Q: The target is mannose-6-phosphate isomerase from Cyanophyceae: MTQSENNGQLEANDSSSHSGSRYWGNVEVIEEGESYRISRIEIKPRHGIKPQIHYHRNEHWVVVSGVAKVTCGDDEVLLGRNQSTYVPAATLHKVDNPGSIPLVILEIQNGEYLGEDDTERPYDLNLVKPGVENK

The starting minibinder is: DEEYVRALASVGSPEFIRRQLAELPEEGKRILLVVYRSIQAAGLRFTERLMAKLVALLPREARKRQ

In silico complex, binder last:
């Protein structure tokens, strides 16, 4: 029972709170203060981060390279280089890389509480819409 | 570059800012400005140290399609 617990915590899927590798890419925390965190997020081609909600922080995402498919609430948008979006607190959001090159995003998190436990991960967005069928 | 130097004037000296911008293609400068404005809007400090870190992470490629 040495450091294997660290590996389990580090693989607590889709967290952007700590630097490290993920199955979908990589997170590098660039700067962190009391009420903010700035991270470089890299997402592999055809990979994405599972849907999440944070209640106590907002997020700004700026696309550095590649293309992001962003779902925010009921809206879906494609963002390319230089484009950005804002994710308010308490808003369900997801980001995918639909492309063939790595997606690189700079993420700015700002709020009263930036702890990893302020993350809610719904099981499946598809179950919210009755029209989503297996075809 | 003069518009970017002016827009980023609160970060540091004009000479420092010009050196950092020289590392970036136009698209990188635009990204940097978007990030700067987001940080400002959040009431956070955009320091020379942070600028240097961001410049190092942004694409430096001056792609020529010629």
């Amino acid at each position: 029972m040495t450091q294997s617990e660290n590996n389990g915590q580090l693989e607590a899927n889709d967290s952007s709170s700590h630097s490290g590798s993920r199955y979908w890419g990589n997170v590098e925390v660039i700067e962190e203060g009391e009420s903010y965190r700035i991270s470089r997020i890299e997402i592999k081609p055809r990979h994405g981060i599972k849907p999440q909600i944070h209640y106590h922080r907002n997020e700004h995402w700026v696309v550095v390279s590649g293309v992001a498919k962003v779902t925010c609430g009921d809206d879906e948008v494609l963002l390319g280089r230089n484009q950005s979006t804002y994710v308010p607190a308490a808003t369900l959001h997801k980001v995918d890389n639909p492309g063939s090159i790595p997606l690189v995003i700079l993420e700015i998190q700002n709020g009263e509480y930036l702890g990893e436990d302020d993350t809610e991960r719904p099981y499946d967005l598809n179950l919210v819409k009755p029209g989503v069928e297996n075809k | 570059d003069e518009e970017y130097v002016r827009a980023l004037a609160s970060v540091g000296s004009p000479e420092f800012i010009r050196r950092q911008l020289a590392e970036l293609p136009e698209e990188g400068k635009r990204i940097l400005l978007v990030v700067y404005r987001s940080i400002q809007a959040a009431g956070l400090r955009f320091t020379e140290r942070l600028m240097a870190k961001l410049v190092a992470l942004l694409p430096r490629e001056a792609r020529k399609r010629q």

A: All structures and binding effects discussed here come from computation rather than measurement.

Q: What happens with tryptophan in place of the binder's Val34?

A: The design is predicted to bind more weakly, so valine stays. Val34, in helix 3, rests against the target's strand residue Val62. With tryptophan, the binder has no reliable placement, so its new contacts are unknown. The large ring may simply not fit.

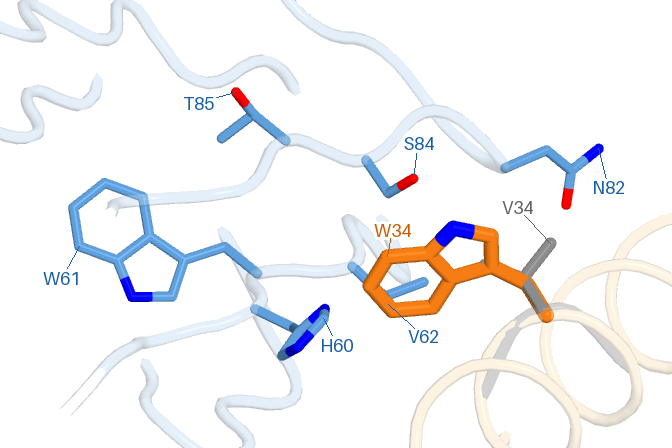
Tryptophan (orange) in place of Val34 (gray), overlaid on the earlier pose, with target residues including Val62, Asn82 and Ser84 in blue. Here and below, any dashes link polar atoms that lie close in one sampled model; the text follows the consensus of the predictions, so the two can differ.

Q: What about glutamine in place of Ile31 and tyrosine in place of Leu50?

A: Predicted affinity is lower, and the baseline stands. Ile31, in helix 3, lies against the target's Val64 and Asn82, while Leu50, in helix 4, meets its Glu31 and Ile38. The variant's bound arrangement is uncertain. Added polarity at 31 or added bulk at 50 could be responsible.

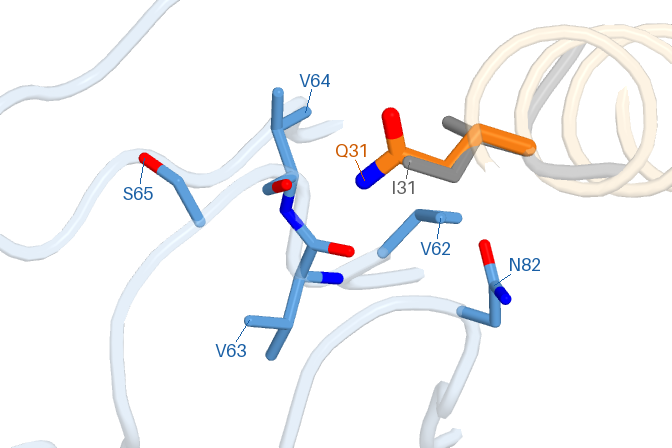
Glutamine in place of Ile31, overlaid on the earlier pose near target Val64 and Asn82.

Q: And alanine in place of Ile31?

A: Predicted binding is essentially unchanged, and the baseline keeps isoleucine. Alanine loses the target's Val64 and only grazes its Asn82, but the binder's Glu27 gains a backbone hydrogen bond to Asn82. Either that compensates, or the isoleucine's packing contributes little.

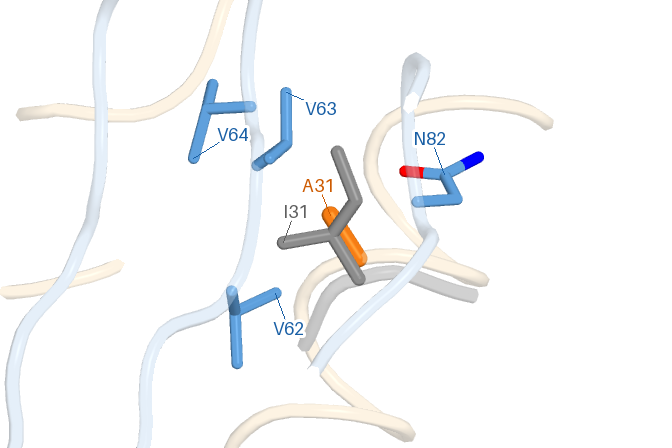
Alanine in place of Ile31, with target Val62, Val64 and Asn82.

Q: How about histidine in place of Ile31, leucine in place of Lys53 and tyrosine in place of Leu57?

A: The predicted effect is negative, and none is kept. In helix 4, Lys53 forms a salt bridge with target Glu31, leans on target Ile30 and hydrogen-bonds to its backbone. Leu57 lies against target Ile30 and Arg40, and Ile31 against target Val64 and Asn82. Leucine cannot supply the salt bridge, which may matter, but the variant cannot be placed with confidence and no mutation can be singled out.

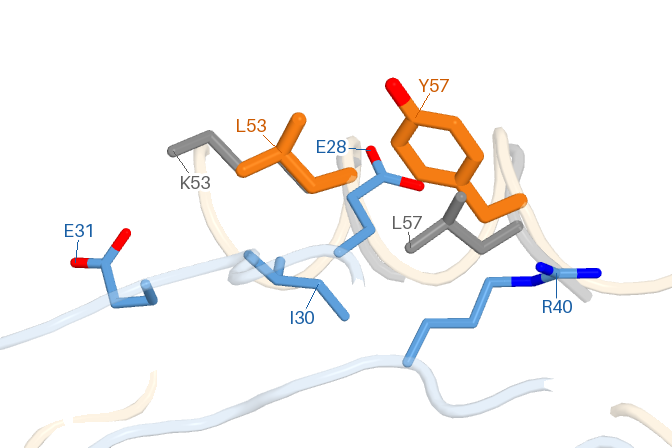
Tyrosine in place of Leu57 and leucine in place of Lys53, overlaid on the earlier pose near target Ile30, Glu31 and Arg40.

Q: What does arginine in place of Ser38 do?

A: This design is predicted to bind much more tightly and becomes the baseline. The serine, in helix 3, only rests against the target's His60. Arginine hydrogen-bonds to target His60 and Ser84 and packs against both, as well as Thr85. Its reach and hydrogen-bond donors seem to suit a polar patch that serine is too short to span.

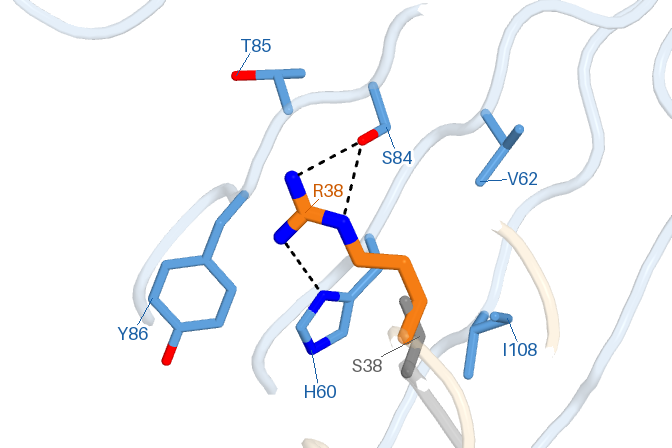
Arginine in place of Ser38, with target His60, Ser84 and Thr85.

Q: And serine in place of Leu50?

A: Predicted binding is sharply reduced, so leucine stays. In this baseline, Leu50 covers the target's Ile38. Serine gives that up and hydrogen-bonds to target Glu31 instead. A polar bond that must compete with water is apparently a poor exchange for hydrophobic packing here.

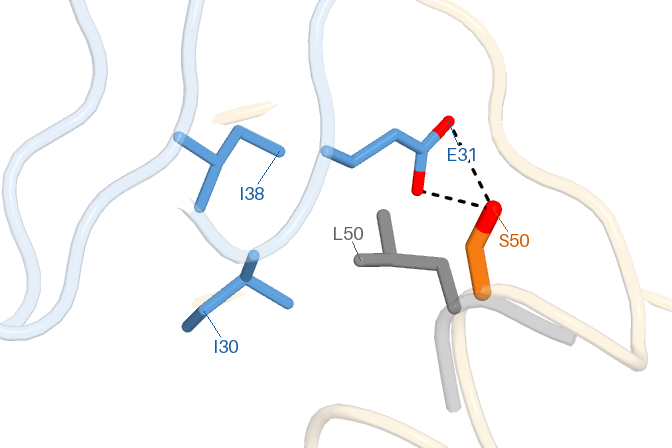
Serine in place of Leu50, with target Ile30, Glu31 and Ile38.

Q: What comes of glutamine in place of Arg38, methionine in place of Leu44 and tyrosine in place of Leu57?

A: Predicted affinity is far lower, and the baseline holds. Gln38 still hydrogen-bonds to the target's His60 but loses Ser84 and Thr85. Met44, in a binder loop, keeps target Tyr36 and adds Ile108 and Asn110, while Tyr57 keeps target Ile30 and Arg40 and adds Glu28. Losing the Ser84 bond is a plausible cause, though either of the other mutations could also hurt despite its wider contact.

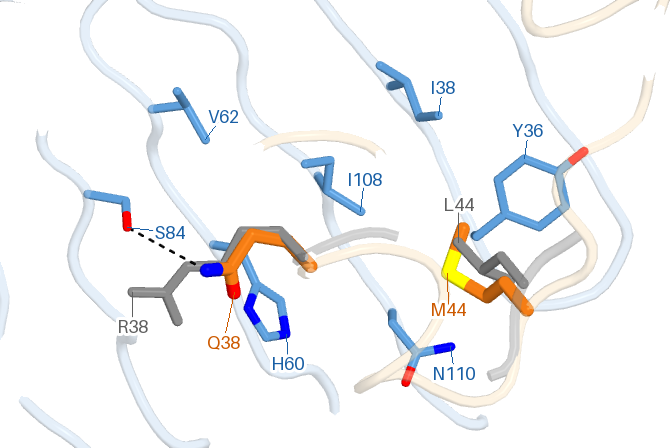
Glutamine in place of Arg38 and methionine in place of Leu44, with target Tyr36, His60, Ser84 and Asn110.

Q: What about lysine in place of Arg49?

A: The predicted effect is about neutral, and arginine remains. Arg49, in helix 4, forms a salt bridge with target Glu31, whereas lysine finds no lasting partner. The bridge from binder Glu27 to target Arg81 also disappears. Neither pairing seems to contribute much.

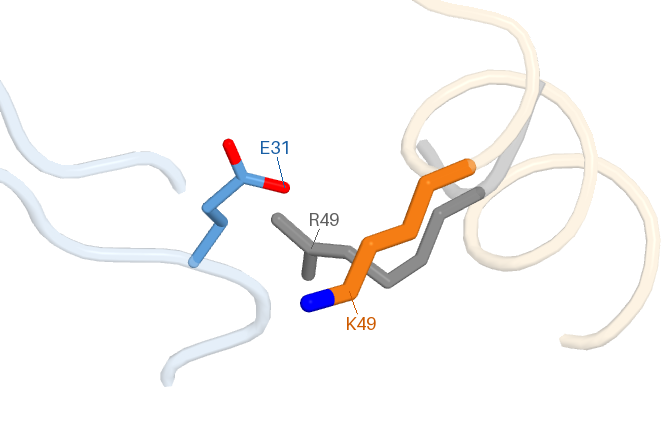
Lysine in place of Arg49, with target Glu31.

Q: And leucine in place of Arg49, proline in place of Leu57 and phenylalanine in place of Leu58?

A: The variant is predicted to bind far more weakly and is dropped. The original residues provide the bridge to target Glu31, packing against its Ile30 and Arg40, and packing against its Val64, respectively. No dependable complex emerges for the variant. Proline lacks the backbone hydrogen a helix needs and could distort helix 4, but this step does not isolate it.

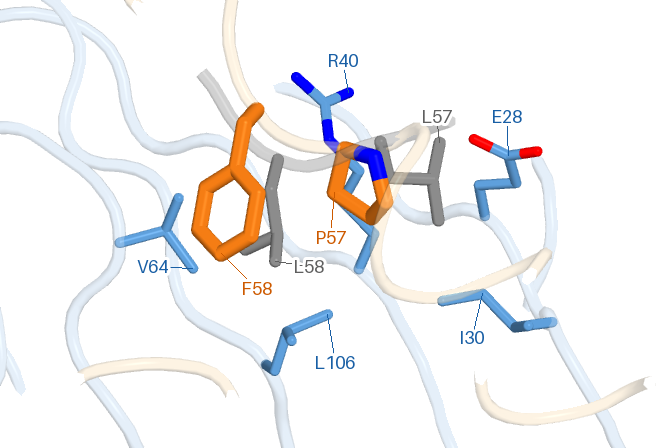
Proline in place of Leu57 and phenylalanine in place of Leu58, overlaid on the earlier pose near target Ile30, Arg40 and Val64.

Q: How does the binder fare with serine in place of Glu27 and valine in place of Leu57?

A: Predicted binding is improved, and both mutations enter the baseline. Ser27, in helix 3, still touches target Arg81 but has no salt bridge. Leu57 sits against target Ile30 and Arg40, whereas the shorter valine only brushes them, along with Glu28 and Leu106. The binder's Lys53 also loses its hydrogen bond to the Ile30 backbone. These are mostly losses, so the contacts do not explain the gain.

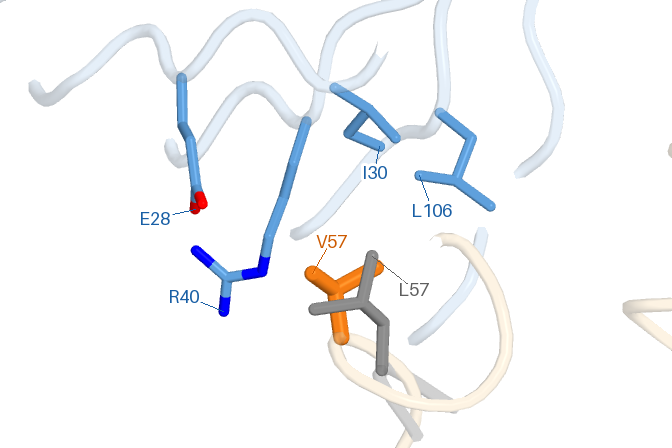
Valine in place of Leu57, with target Glu28, Ile30, Arg40 and Leu106.

Q: What about threonine in place of Val34?

A: Predicted affinity is higher, and threonine is carried forward. It preserves valine's packing against target Val62 and adds a hydrogen bond to target Asn82. Threonine has nearly the same shape as valine, with a hydroxyl replacing a methyl. Taken with the tryptophan result, this suggests a site that suits a compact side chain and rewards a well-placed polar group.

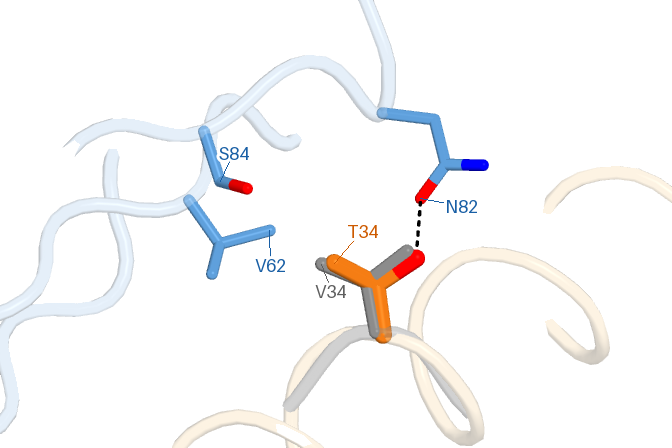
Threonine in place of Val34, with target Val62, Asn82 and Ser84.

Q: And lysine in place of Glu23?

A: Predicted binding is about the same, so glutamate stays. Neither side chain at this helix 2 position makes a persistent contact with the target, which probably explains why reversing the charge matters so little.

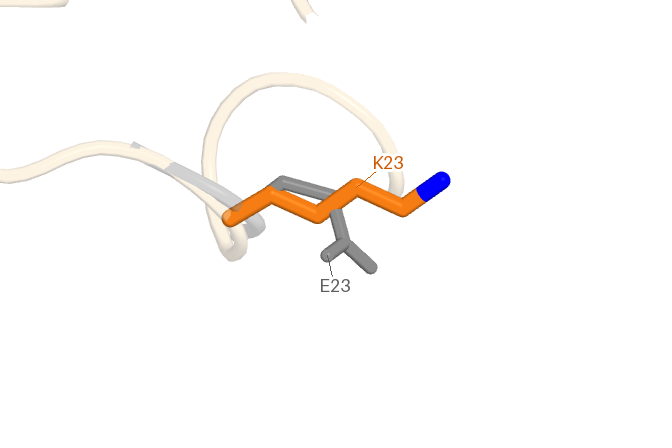
Lysine in place of Glu23, with no target residue near enough to show.

Q: What happens with serine in place of Ala9, alanine in place of Pro59 and methionine in place of Arg65?

A: The predicted effect is positive, and all three join the baseline. Position 9, in helix 1, has no stable target contact either way. In helix 4, Ala59 gives up proline's contact with target Val64, and Met65 skims target Ser65 and Arg81, where arginine has no regular partner.

Other binder residues gain contacts: Leu54 meets target Ile30, Val57 settles against target Arg40, and Arg60 forms a salt bridge with target Glu28. Removing proline may let helix 4 seat better, though the credit cannot be divided among the mutations.

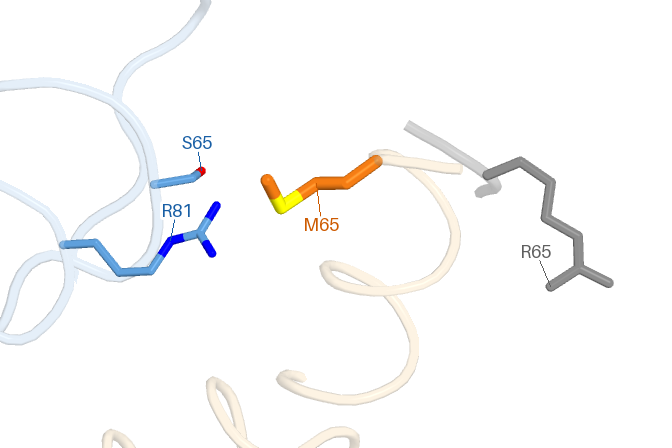
Methionine in place of Arg65, with the old binder overlaid on the new pose near target Ser65 and Arg81.

Q: How about aspartate in place of Ala42, isoleucine in place of Leu54 and arginine in place of Glu61?

A: Predicted binding is reduced, leaving the baseline as it is. In helix 3, Asp42 still touches target Asn110 but trades alanine's backbone hydrogen bond there for a bond and packing with target His60. In helix 4, Ile54 loses target Ile30 and only just reaches Leu106. Glu61 pairs with target Arg40 and lies against Val64 and Val104, while Arg61 contacts only Val64 and Ser65.

Elsewhere, binder Arg38 loses target Thr85, and binder Lys64 no longer sits near the like-charged Arg40. The lost salt bridge and hydrophobic packing may outweigh that relief.

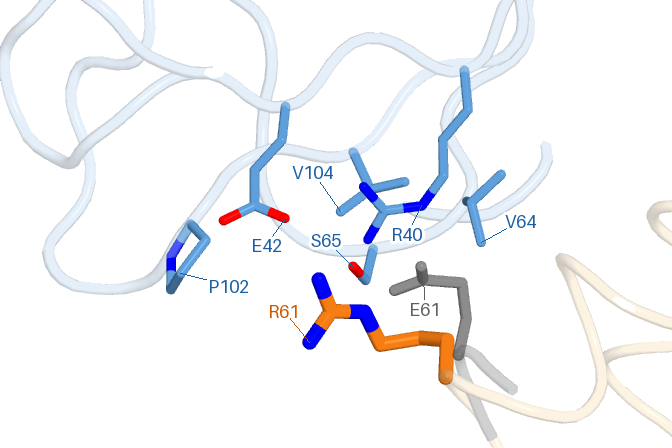
Arginine in place of Glu61, with target Arg40, Val64, Ser65 and Val104.

Q: What does histidine in place of Arg38 do?

A: Predicted affinity is roughly unchanged, and arginine is retained. Histidine likewise hydrogen-bonds to and packs against the target's His60 and Ser84, while exchanging Thr85 for Val62. This suggests that linking His60 and Ser84, which neither serine nor glutamine does, matters more than arginine's charge.

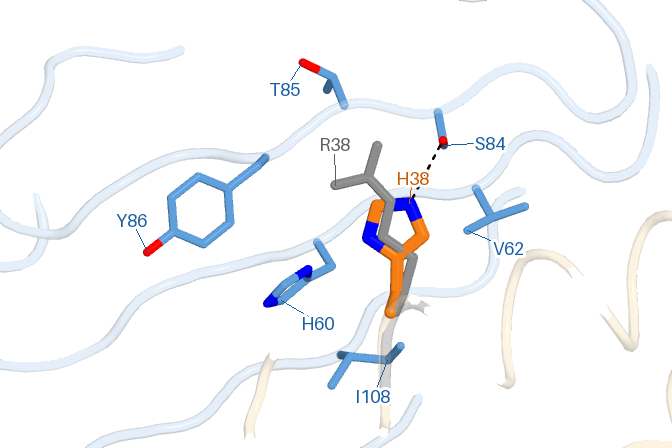
Histidine in place of Arg38, with target His60, Val62, Ser84 and Thr85.

Q: And glutamate in place of Ala42?

A: The predicted effect is close to neutral, so alanine stays. Ala42 touches target Asn110 and makes a backbone hydrogen bond to it. Glutamate hydrogen-bonds to target Asn58, His60 and Asn110 and packs against the latter two, and binder Leu44 also reaches Asn110. The cost of stripping water from a carboxylate may cancel these gains.

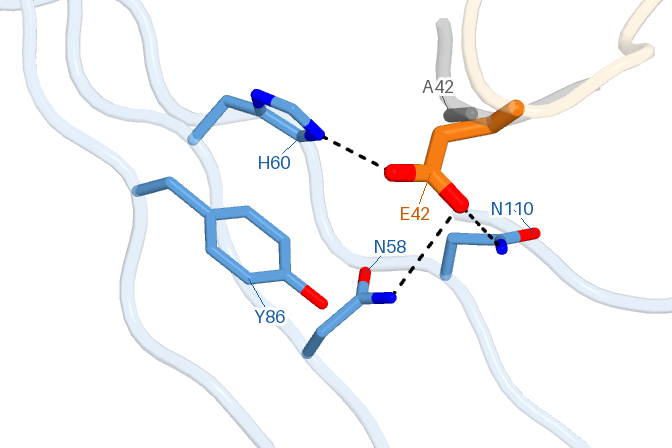
Glutamate in place of Ala42, with target Asn58, His60 and Asn110.

Q: What about glutamine in place of Arg30?

A: Predicted binding is effectively unchanged, and the mutation is not adopted. Either residue at this helix 3 position makes only glancing contact with target Asn82. The bridge from binder Arg49 to target Glu31 disappears, again suggesting it is dispensable.

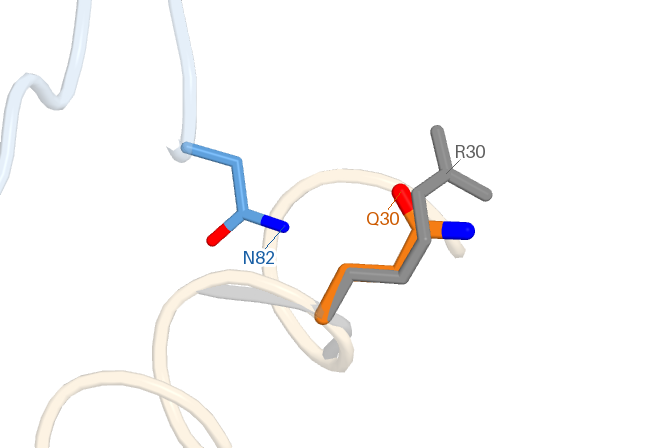
Glutamine in place of Arg30, with target Asn82.

Q: What comes of leucine in place of Arg38, asparagine in place of Leu50 and tyrosine in place of Val57?

A: The predicted effect is strongly negative, and the baseline stands. Leu38 touches target His60 but loses Ser84 and Thr85, and its side chain cannot hydrogen-bond. Asn50 exchanges packing against target Glu31 and Ile38 for hydrogen bonds to Glu31 and Tyr36. Tyr57 keeps target Ile30 and Arg40, adding Leu106 and a hydrogen bond to Arg40.

Neighboring contacts shift too: binder Val35 moves from target Val62 to Ile108, and binder Ile39 loses target Ile38. The earlier single mutations make positions 38 and 50 the likely causes, without clearing the tyrosine.

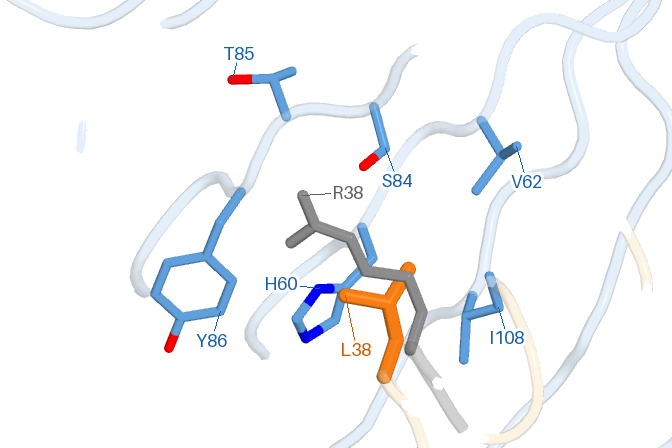
Leucine in place of Arg38, with target His60, Ser84 and Thr85.

Q: And tyrosine in place of Leu44 with phenylalanine in place of Leu54?

A: This variant is predicted to bind more weakly, so both leucines stay. Tyr44 retains the target's Tyr36, adds Ser35 and Asn110, and hydrogen-bonds to the side chain and backbone of Ser35. Phe54 leaves target Ile30 for Ile38 and Leu106. Meanwhile, binder Ile31 loses target Arg81, and binder Ile39 loses target Ile38. One or both rings may gain contacts at the expense of helix 3's fit.

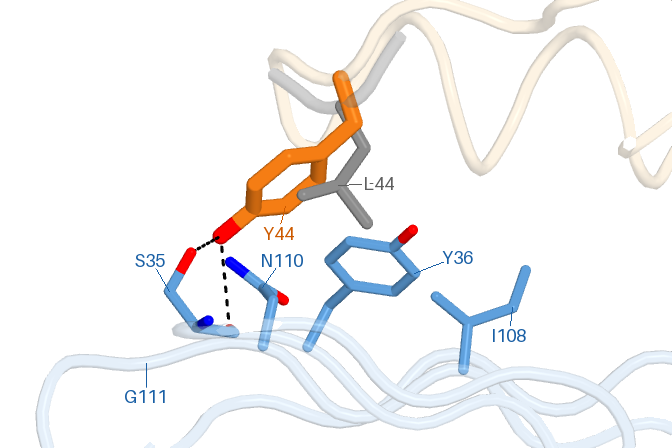
Tyrosine in place of Leu44, with target Ser35, Tyr36 and Asn110.

Q: Which design is best overall?

A: It is the baseline carrying Ser9, Ser27, Thr34, Arg38, Val57, Ala59 and Met65. It is predicted to bind far more tightly than the starting design, with a confidently modelled interface.

Its sequence is: DEEYVRALSSVGSPEFIRRQLAELPESGKRILLTVYRRIQAAGLRFTERLMAKLVAVLAREARKMQ

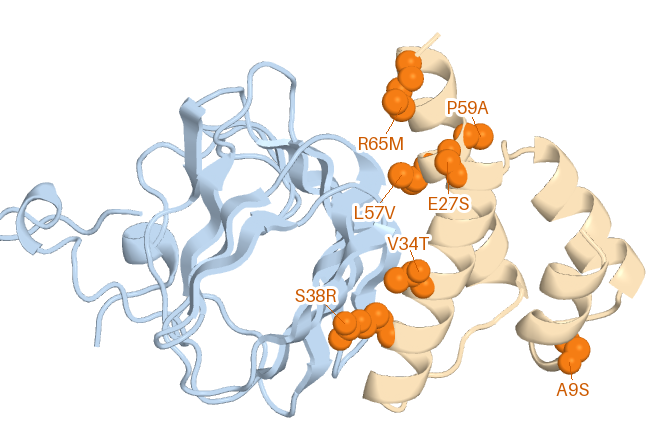
The final complex, with the target pale blue, the binder pale orange and the side chains that differ from the start as orange spheres.

Q: What does this target want from a binder?

A: The predictions favor two helices laid across the target's strands, combining aliphatic packing with specific hydrogen bonds. The clearest preferences are for arginine or histidine at binder position 38, linking target His60 and Ser84, and leucine at 50, covering target Ile38. At 34 they favor compact threonine, which meets target Val62 while bonding to Asn82.

Around these, the binder's Val35, Ile39, Leu44, Leu54, Val57 and Leu58 cover the target's Val62, Ile108, Tyr36, Ile30 and Val64. Binder Arg60 and Glu61 complement target Glu28 and Arg40, though no step isolates their value. Positions 23, 30 and 49 appear more forgiving, as does 42 with glutamate.

The predictions argue against tryptophan at 34, a small polar residue at 50, and side chains at 38 that miss Ser84. Less certainly, because the mutations come in groups, they disfavor proline within helix 4 and aromatic rings replacing the aliphatic interface residues. Extra hydrogen bonds do not reliably raise predicted affinity, especially when they cost hydrophobic packing.